The target was riboflavin kinase from unclassified Candidatus Altiarchaeales.

Target sequence: MGVKIKGVVIPGFNRGAGYVRAYRDKFKDKLGFEPFEGTLNIKLEEGDMEKVKQKISVNIGGFERDGREFGGVGCVPVRVEGIDCCAILPEKSRHKDVVEIIHPFNLSEKLGLRNGDMVEINL

Starting minibinder sequence: NKFAGMSESEIVKEALTEIMSPVEEALEEIMEALGLDELNEEEEELMEKLEAKLFKIYAKRYFKENPELSEEVRKKAIKLYYKLMGSEENQ

The predicted pose of the binder on its target:
């Protein structure tokens, strides 16, 4: 039985699609799938981010592309509403207690999730 | 009526989600046009301010286009936005 945490779906603030696009080949190589260009963003309760960080099992190192530097990313296999997906934790992220989740399809659309919905994340 | 069978709480969440969809699309288009895939701190602050302005515009348009939604739903959707985004600024 894995660790279960809860969070609230929030709007994608500023770069889920562009971010996923920039790392697409790295995610394919390291995770074995091509993610939908967008993230499901979940605001966690205080303290739960440390539980997610403890489960990082794949690391993508920082790299340079077209004169730009891209930070590293920690990846955590998770399950959301019965679906296996990946939580990503950018090393350069400024967002406290927000986890971003990627999957081959648009999770919020397929699961009918709305901003403000509570979800359970199984680590 | 697309809100048929929904509780007020569900309607509020649906409205916020529908308001934010074009806001997020607009921000993504702006970032793509400017070549900004990963933002520095100054750029993030600017984009947060722009998001808040776009939210106000698209929320006003949304409730004008959905006049069957009550003033209470409108107020709760706006309150939910600020709760989720962690801001109390009325900008």

All structures and binding outcomes here were predicted from computed models of the complex, not measured.

The first candidate carried E38P and E48A, and its predicted affinity fell far below that of the starting design, which remained the baseline. In the binder's loop, E38 had formed a salt bridge with target R15. Proline kept the backbone hydrogen bond to target R68 but traded the charge pair for packing against G18, Y19 and F70. Binder position 48 had no stable contact either way, while E44 lost its salt bridge to target R94. The lost charge pairs may have outweighed the new packing.

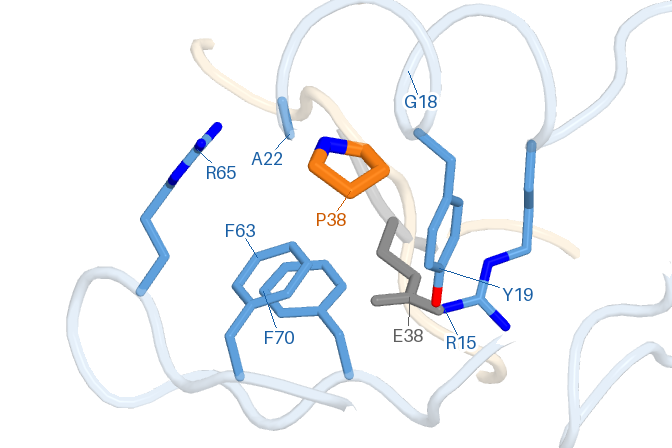
E38P is shown with the old side chain gray, the new one orange, and target residues including R15, Y19 and F70 blue. In every panel, a dashed line is a polar contact in that particular model; the text follows the consensus of the predictions, so the two can differ.

With M31H, modelled association was on par with the baseline, and the substitution was not kept. In the binder's first helix, methionine had rested against target N14. Histidine hydrogen-bonded to that residue's backbone and packed against target R15, apparently an even exchange.

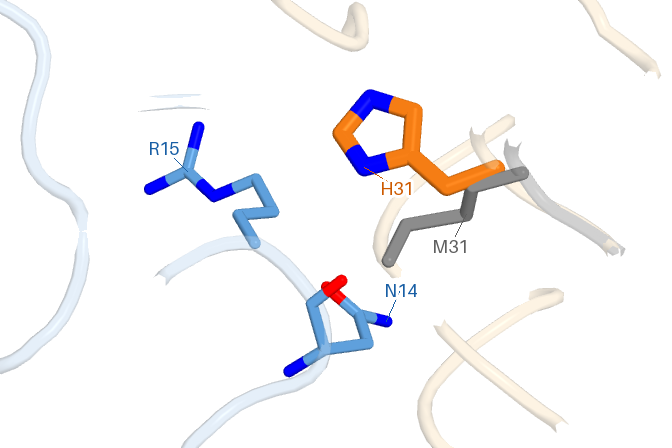
M31H is shown beside target N14 and R15.

Introducing K13A and L84F brought a steep decline in predicted binding. K13, in the first helix, had contacted target R114 and G116 and paired with D117. L84, in the third, had lain against target I10, P11, N115 and G116. The candidate could not be placed reliably on the target, so the cause remained unclear.

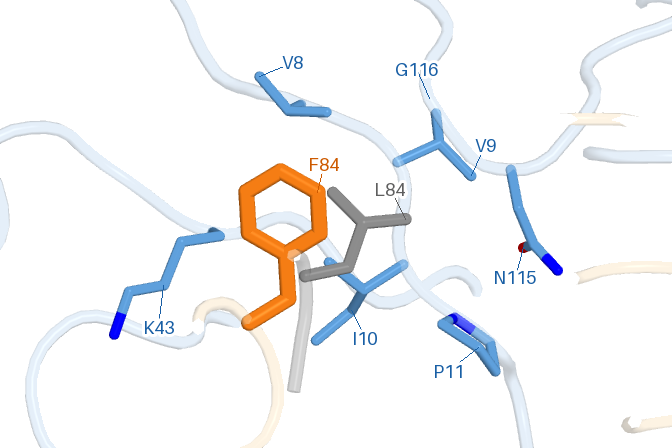
L84F is shown near target I10, P11, N115 and G116.

The K13T candidate was judged equivalent in predicted binding and was set aside. Threonine only grazed target N115, giving up the salt bridge to D117. The binder shifted, its T17 losing a hydrogen bond to target N115 while its E24 gained hydrogen bonding to target N14. The lysine thus seemed replaceable, perhaps because other contacts compensated.

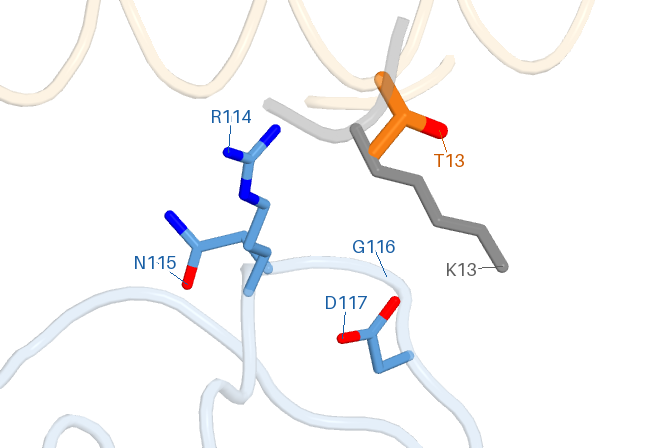
K13T is shown with target R114, N115, G116 and D117.

The candidate with D37I and L80G was predicted to bind less tightly than the baseline. Loop residue D37 had only brushed target R68 and F70, whereas isoleucine packed against Y19, A22 and F70. In the third helix, glycine gave up a faint contact with target N115, and nearby L84 lost its packing on target P11. Glycine may have loosened that helix, although neither substitution was tested alone.

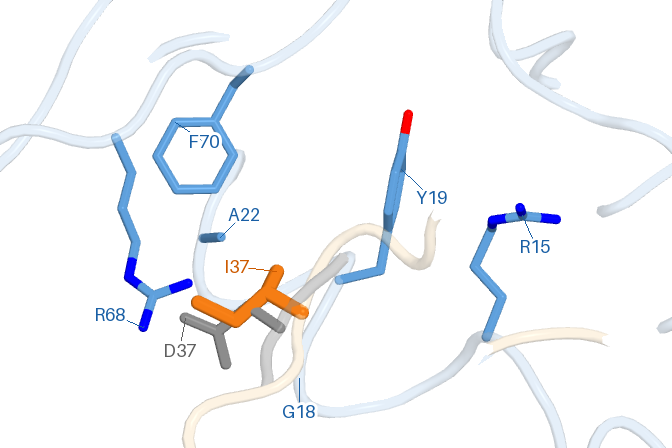
D37I is shown near target Y19, A22, R68 and F70.

E14H decreased predicted affinity relative to the baseline. This first-helix glutamate had packed against target R114 and formed a salt bridge with it. Histidine hardly reached the arginine, so the likely cost was giving up both interactions without a replacement.

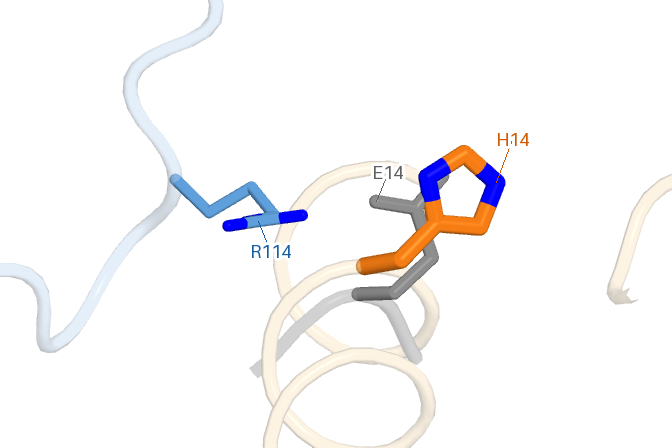
E14H is shown beside target R114.

For the binder carrying D37Y, modelled association was favored, and this candidate became the baseline. Where aspartate had made only glancing contact from the loop, tyrosine packed against target G18, R68 and F70. A broad aromatic ring plausibly suited a surface formed by glycine backbone, a long arginine side chain and another ring.

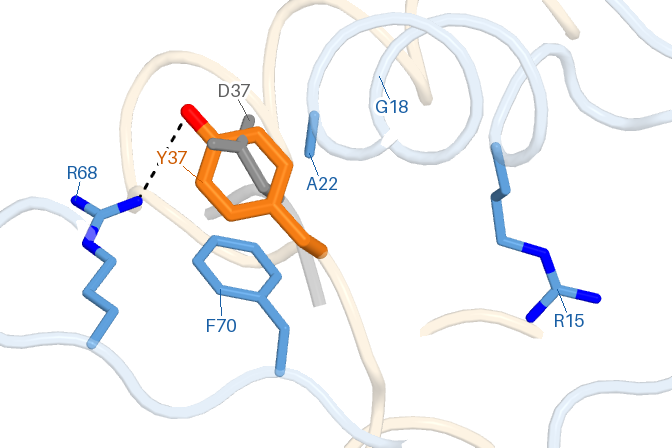
D37Y is shown with target G18, R68 and F70.

Introducing K75E produced no appreciable shift in predicted binding, and the baseline stood. Neither side chain at this third-helix position held a contact with the target, which probably explained why charge reversal was tolerated. Elsewhere, binder E48 gained packing on target F13 without evident benefit.

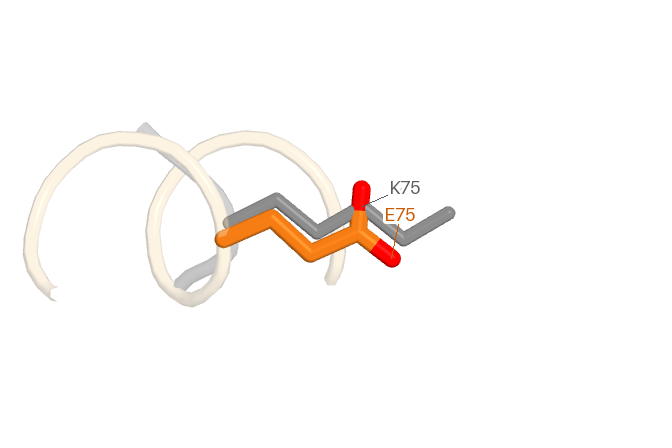
K75E is shown with no target residue close enough to draw.

The candidate with E32K and L84K was judged far worse in predicted binding. In the first helix, E32K removed a salt bridge to target R21. K84 kept contact with target I10 and made a backbone hydrogen bond to H95, but left N115 and G116. The binder shifted and lost hydrogen bonds to target N115, G12 and R68. The reversed charge, the charge placed in a packing site, or both could have been responsible.

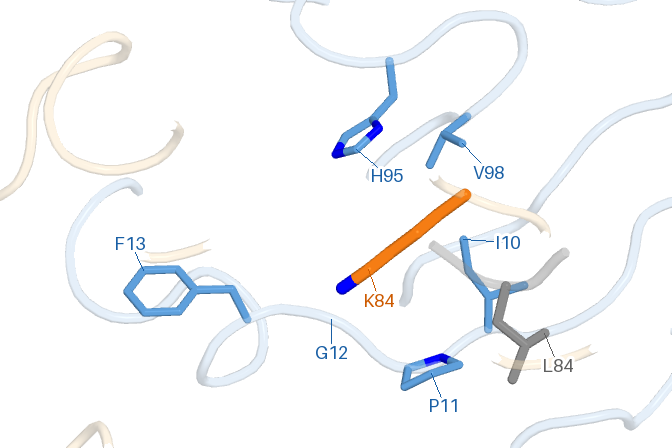
L84K is shown near target I10, P11 and H95, with the old binder laid onto the new pose.

With L36I and E51Q, the binder was predicted to bind more tightly, and both substitutions entered the baseline. Loop residue 36 went from no stable contact to a light touch on target R68. In the second helix, Q51 lay against target F13 as glutamate had, and binder E48 joined it there. A neutral amide may have suited the nonpolar ring better than a charge, but the substitutions were not separated.

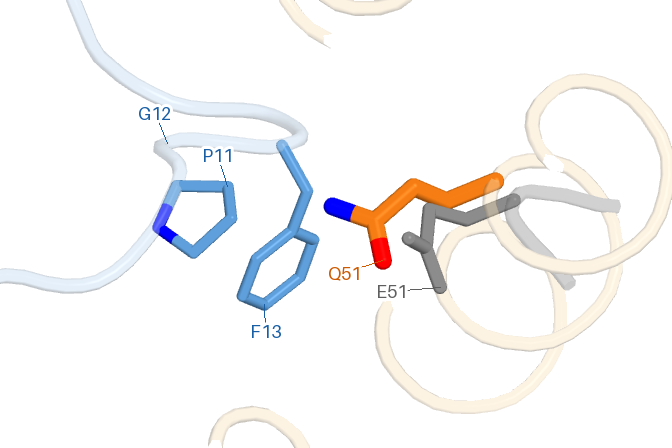
E51Q is shown beside target P11, G12 and F13.

E28D and L39P together increased predicted affinity and were carried forward. Residue 28, in the first helix, still only skimmed target G16 and A17, and loop residue 39 still packed against target N14. The contacts therefore did not explain the gain. Proline restricts the backbone and might have steadied the loop.

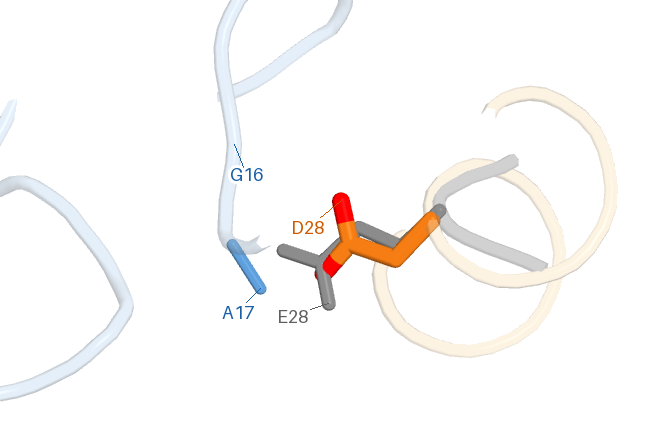
E28D is shown near target G16 and A17.

For the E38Y candidate, modelled association was level with the baseline, so glutamate stayed. In this baseline, E38 packed against target Y19 and F70, hydrogen-bonded to Y23 and the G71 backbone, and formed a salt bridge with K92. Tyrosine instead lay against target Y19, P90 and K92 and hydrogen-bonded to the backbone of K92 and S93. One mixture of packing and polar bonds apparently stood in for another.

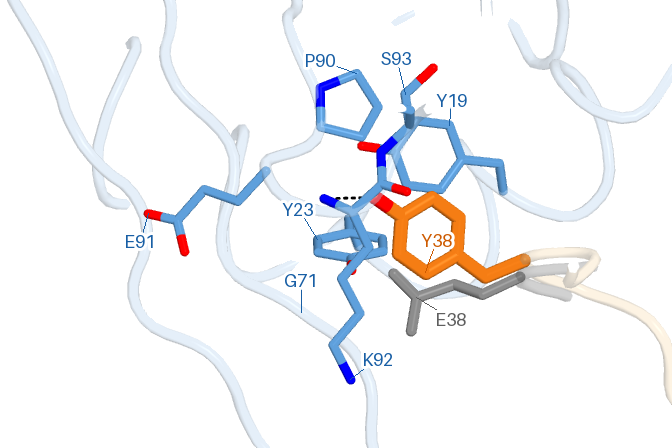
E38Y is shown with target Y19, P90, K92 and S93.

Introducing E14I left predicted binding about the same, and it was not adopted. Isoleucine replaced the salt bridge to target R114 with packing on that residue, while binder E44 gained a salt bridge to target R94. Set beside the histidine result, this suggested that solid contact with R114 mattered more than charge itself.

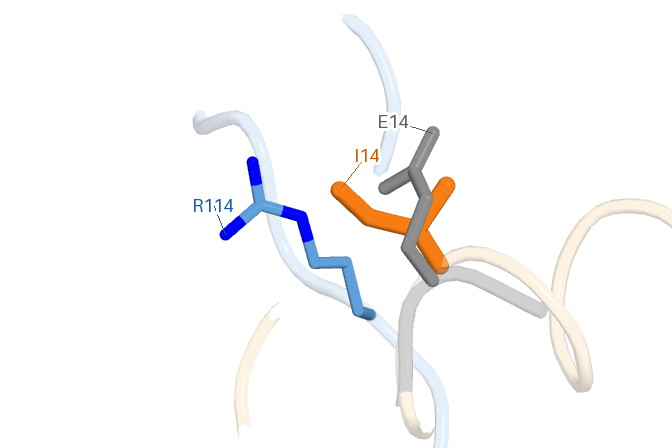
E14I is shown next to target R114.

The E14D candidate was judged equivalent in predicted binding, leaving the baseline unchanged. Although shorter than glutamate, aspartate still formed the salt bridge with target R114, perhaps helped by the arginine's long, flexible side chain.

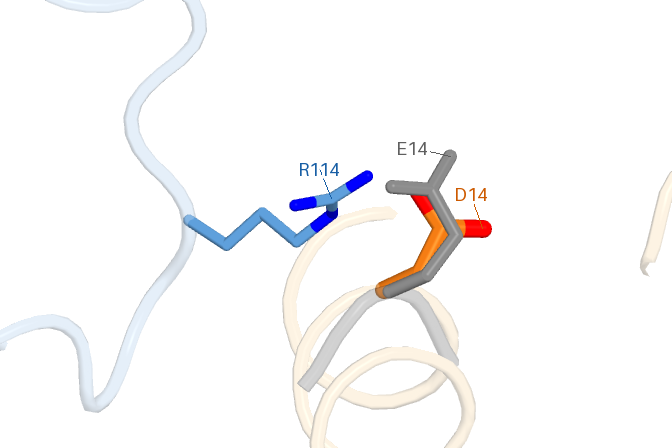
E14D is shown with target R114.

The Y37F candidate was expected to bind about as tightly as the baseline, and tyrosine was retained. Phenylalanine covered the same target residues, G18, R68 and F70. Because it lacks only the hydroxyl, the earlier gain at this loop position probably came from the ring.

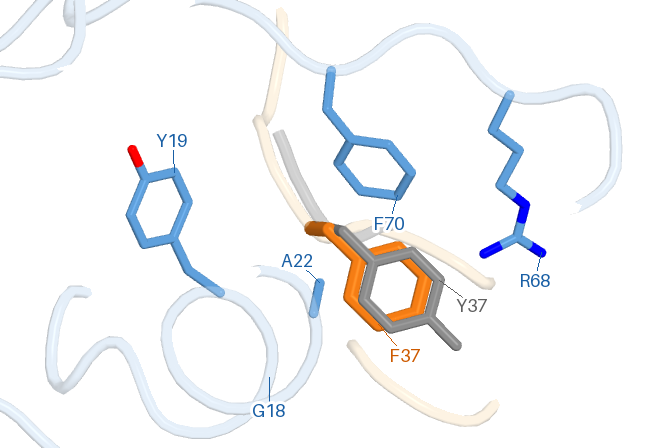
Y37F is shown near target G18, R68 and F70.

With K83Q, predicted affinity matched the baseline, which stayed in place. This third-helix lysine had scarcely touched target K43, and glutamine made no lasting contact, so there seemed little to gain or lose.

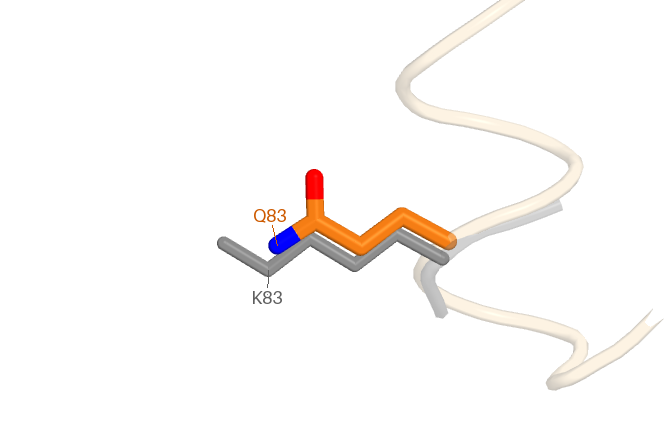
K83Q is shown with no target residue near enough to include.

For the binder carrying M20R and E38I, modelled association was strongly disfavored. In the first helix, R20 kept methionine's packing on target P11 and added a hydrogen bond to the G12 backbone. I38 packed against target Y19, Y23 and F70 but lost the polar bonds to Y23, G71 and K92. Binder E32, Y37 and E48 also lost contacts, although new salt bridges formed to target R21 and R68. A purely nonpolar residue 38 was a plausible cause, but M20R could not be excluded.

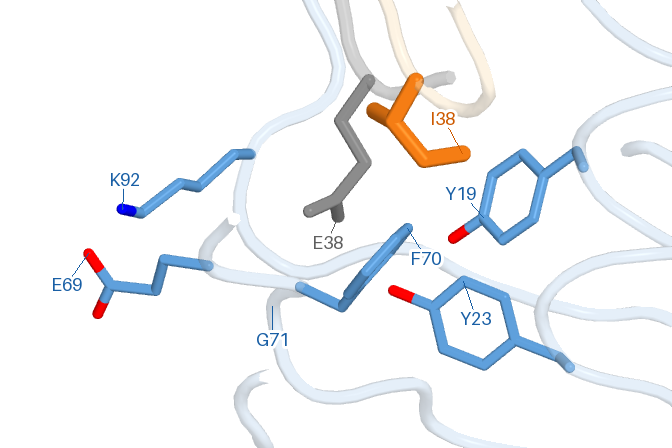
E38I is shown with target Y19, Y23, F70, G71 and K92.

Introducing E32V and Q51F gave no clear change in predicted binding, and neither was kept. V32 lost the salt bridge to target R21, while F51 extended that position's packing from target F13 to P11. Binder D28 also gained hydrogen bonds to the backbone of target A17 and G18. The gains and the loss may have cancelled.

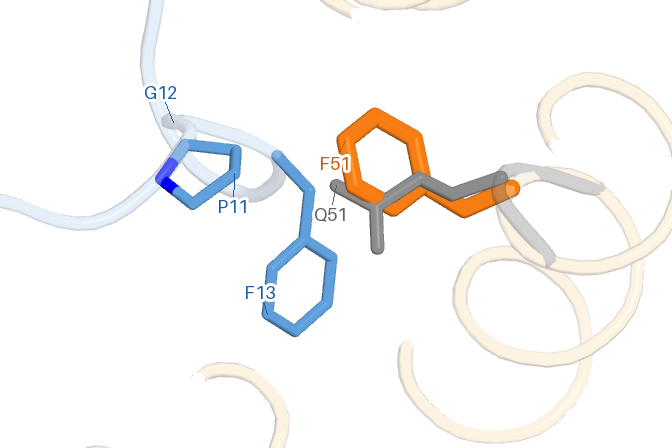
Q51F is shown beside target P11, G12 and F13.

The candidate with M6N and E38Q was judged worse than the baseline in predicted binding. Q38 preserved the hydrogen bonds to target Y23 and G71 but lost the K92 salt bridge and the packing on F70. Loop residue 6 gave up a slight contact with target R114, and binder E14 lost its salt bridge there. Changes at either site could have contributed.

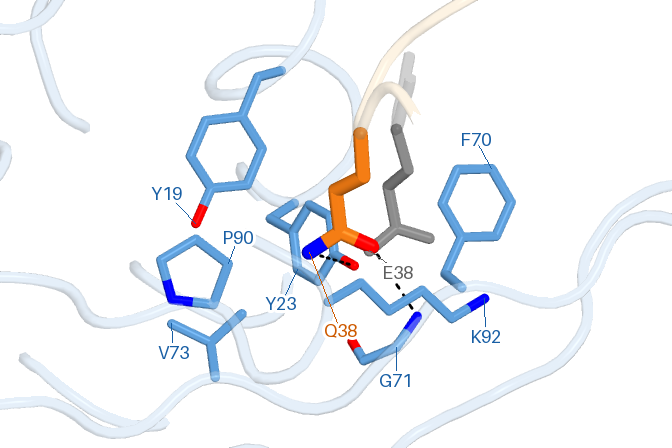
E38Q is shown near target Y19, Y23, G71 and K92.

The best design overall carried E28D, L36I, D37Y, L39P and E51Q. It was predicted to bind far better than the starting design, with a confidently modelled interface.

Final sequence: NKFAGMSESEIVKEALTEIMSPVEEALDEIMEALGIYEPNEEEEELMEKLQAKLFKIYAKRYFKENPELSEEVRKKAIKLYYKLMGSEENQ

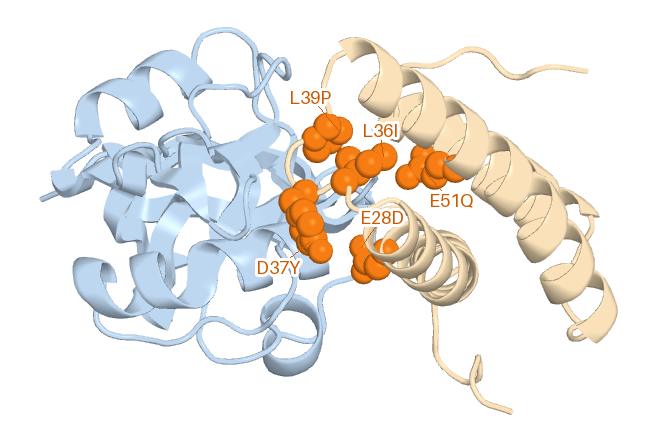
The whole final complex is shown with the target pale blue, the binder pale orange, and side chains that differ from the start as orange spheres.

Against this target, the predictions favored a binder loop that combined packing with polar bonds. Position 37 did best with an aromatic ring, tyrosine or phenylalanine, against target G18, R68 and F70, the only gain traced to a single substitution. Position 38 accepted glutamate or tyrosine, both of which hydrogen-bonded to the target and reached its K92. Binder I36 with Q51, and D28 with P39, were favored as pairs.

The helices carried the rest of the modelled interface. Nonpolar binder residues M20, L27, L84 and M85 covered the target stretch from V8 to F13, with E48 and Q51 also lying against F13. Binder T17 and E24 hydrogen-bonded to the target backbone, while acidic E14, E32, E41 and E44 met target arginines R114, R21 and R94. Position 14 tolerated either an acid or isoleucine, and position 13 tolerated threonine in place of lysine.

The predictions argued against histidine at binder position 14. Less certainly, because each came with a second substitution, they also disfavored proline, isoleucine or glutamine at 38, phenylalanine or lysine at 84, and glycine at 80 in the third helix.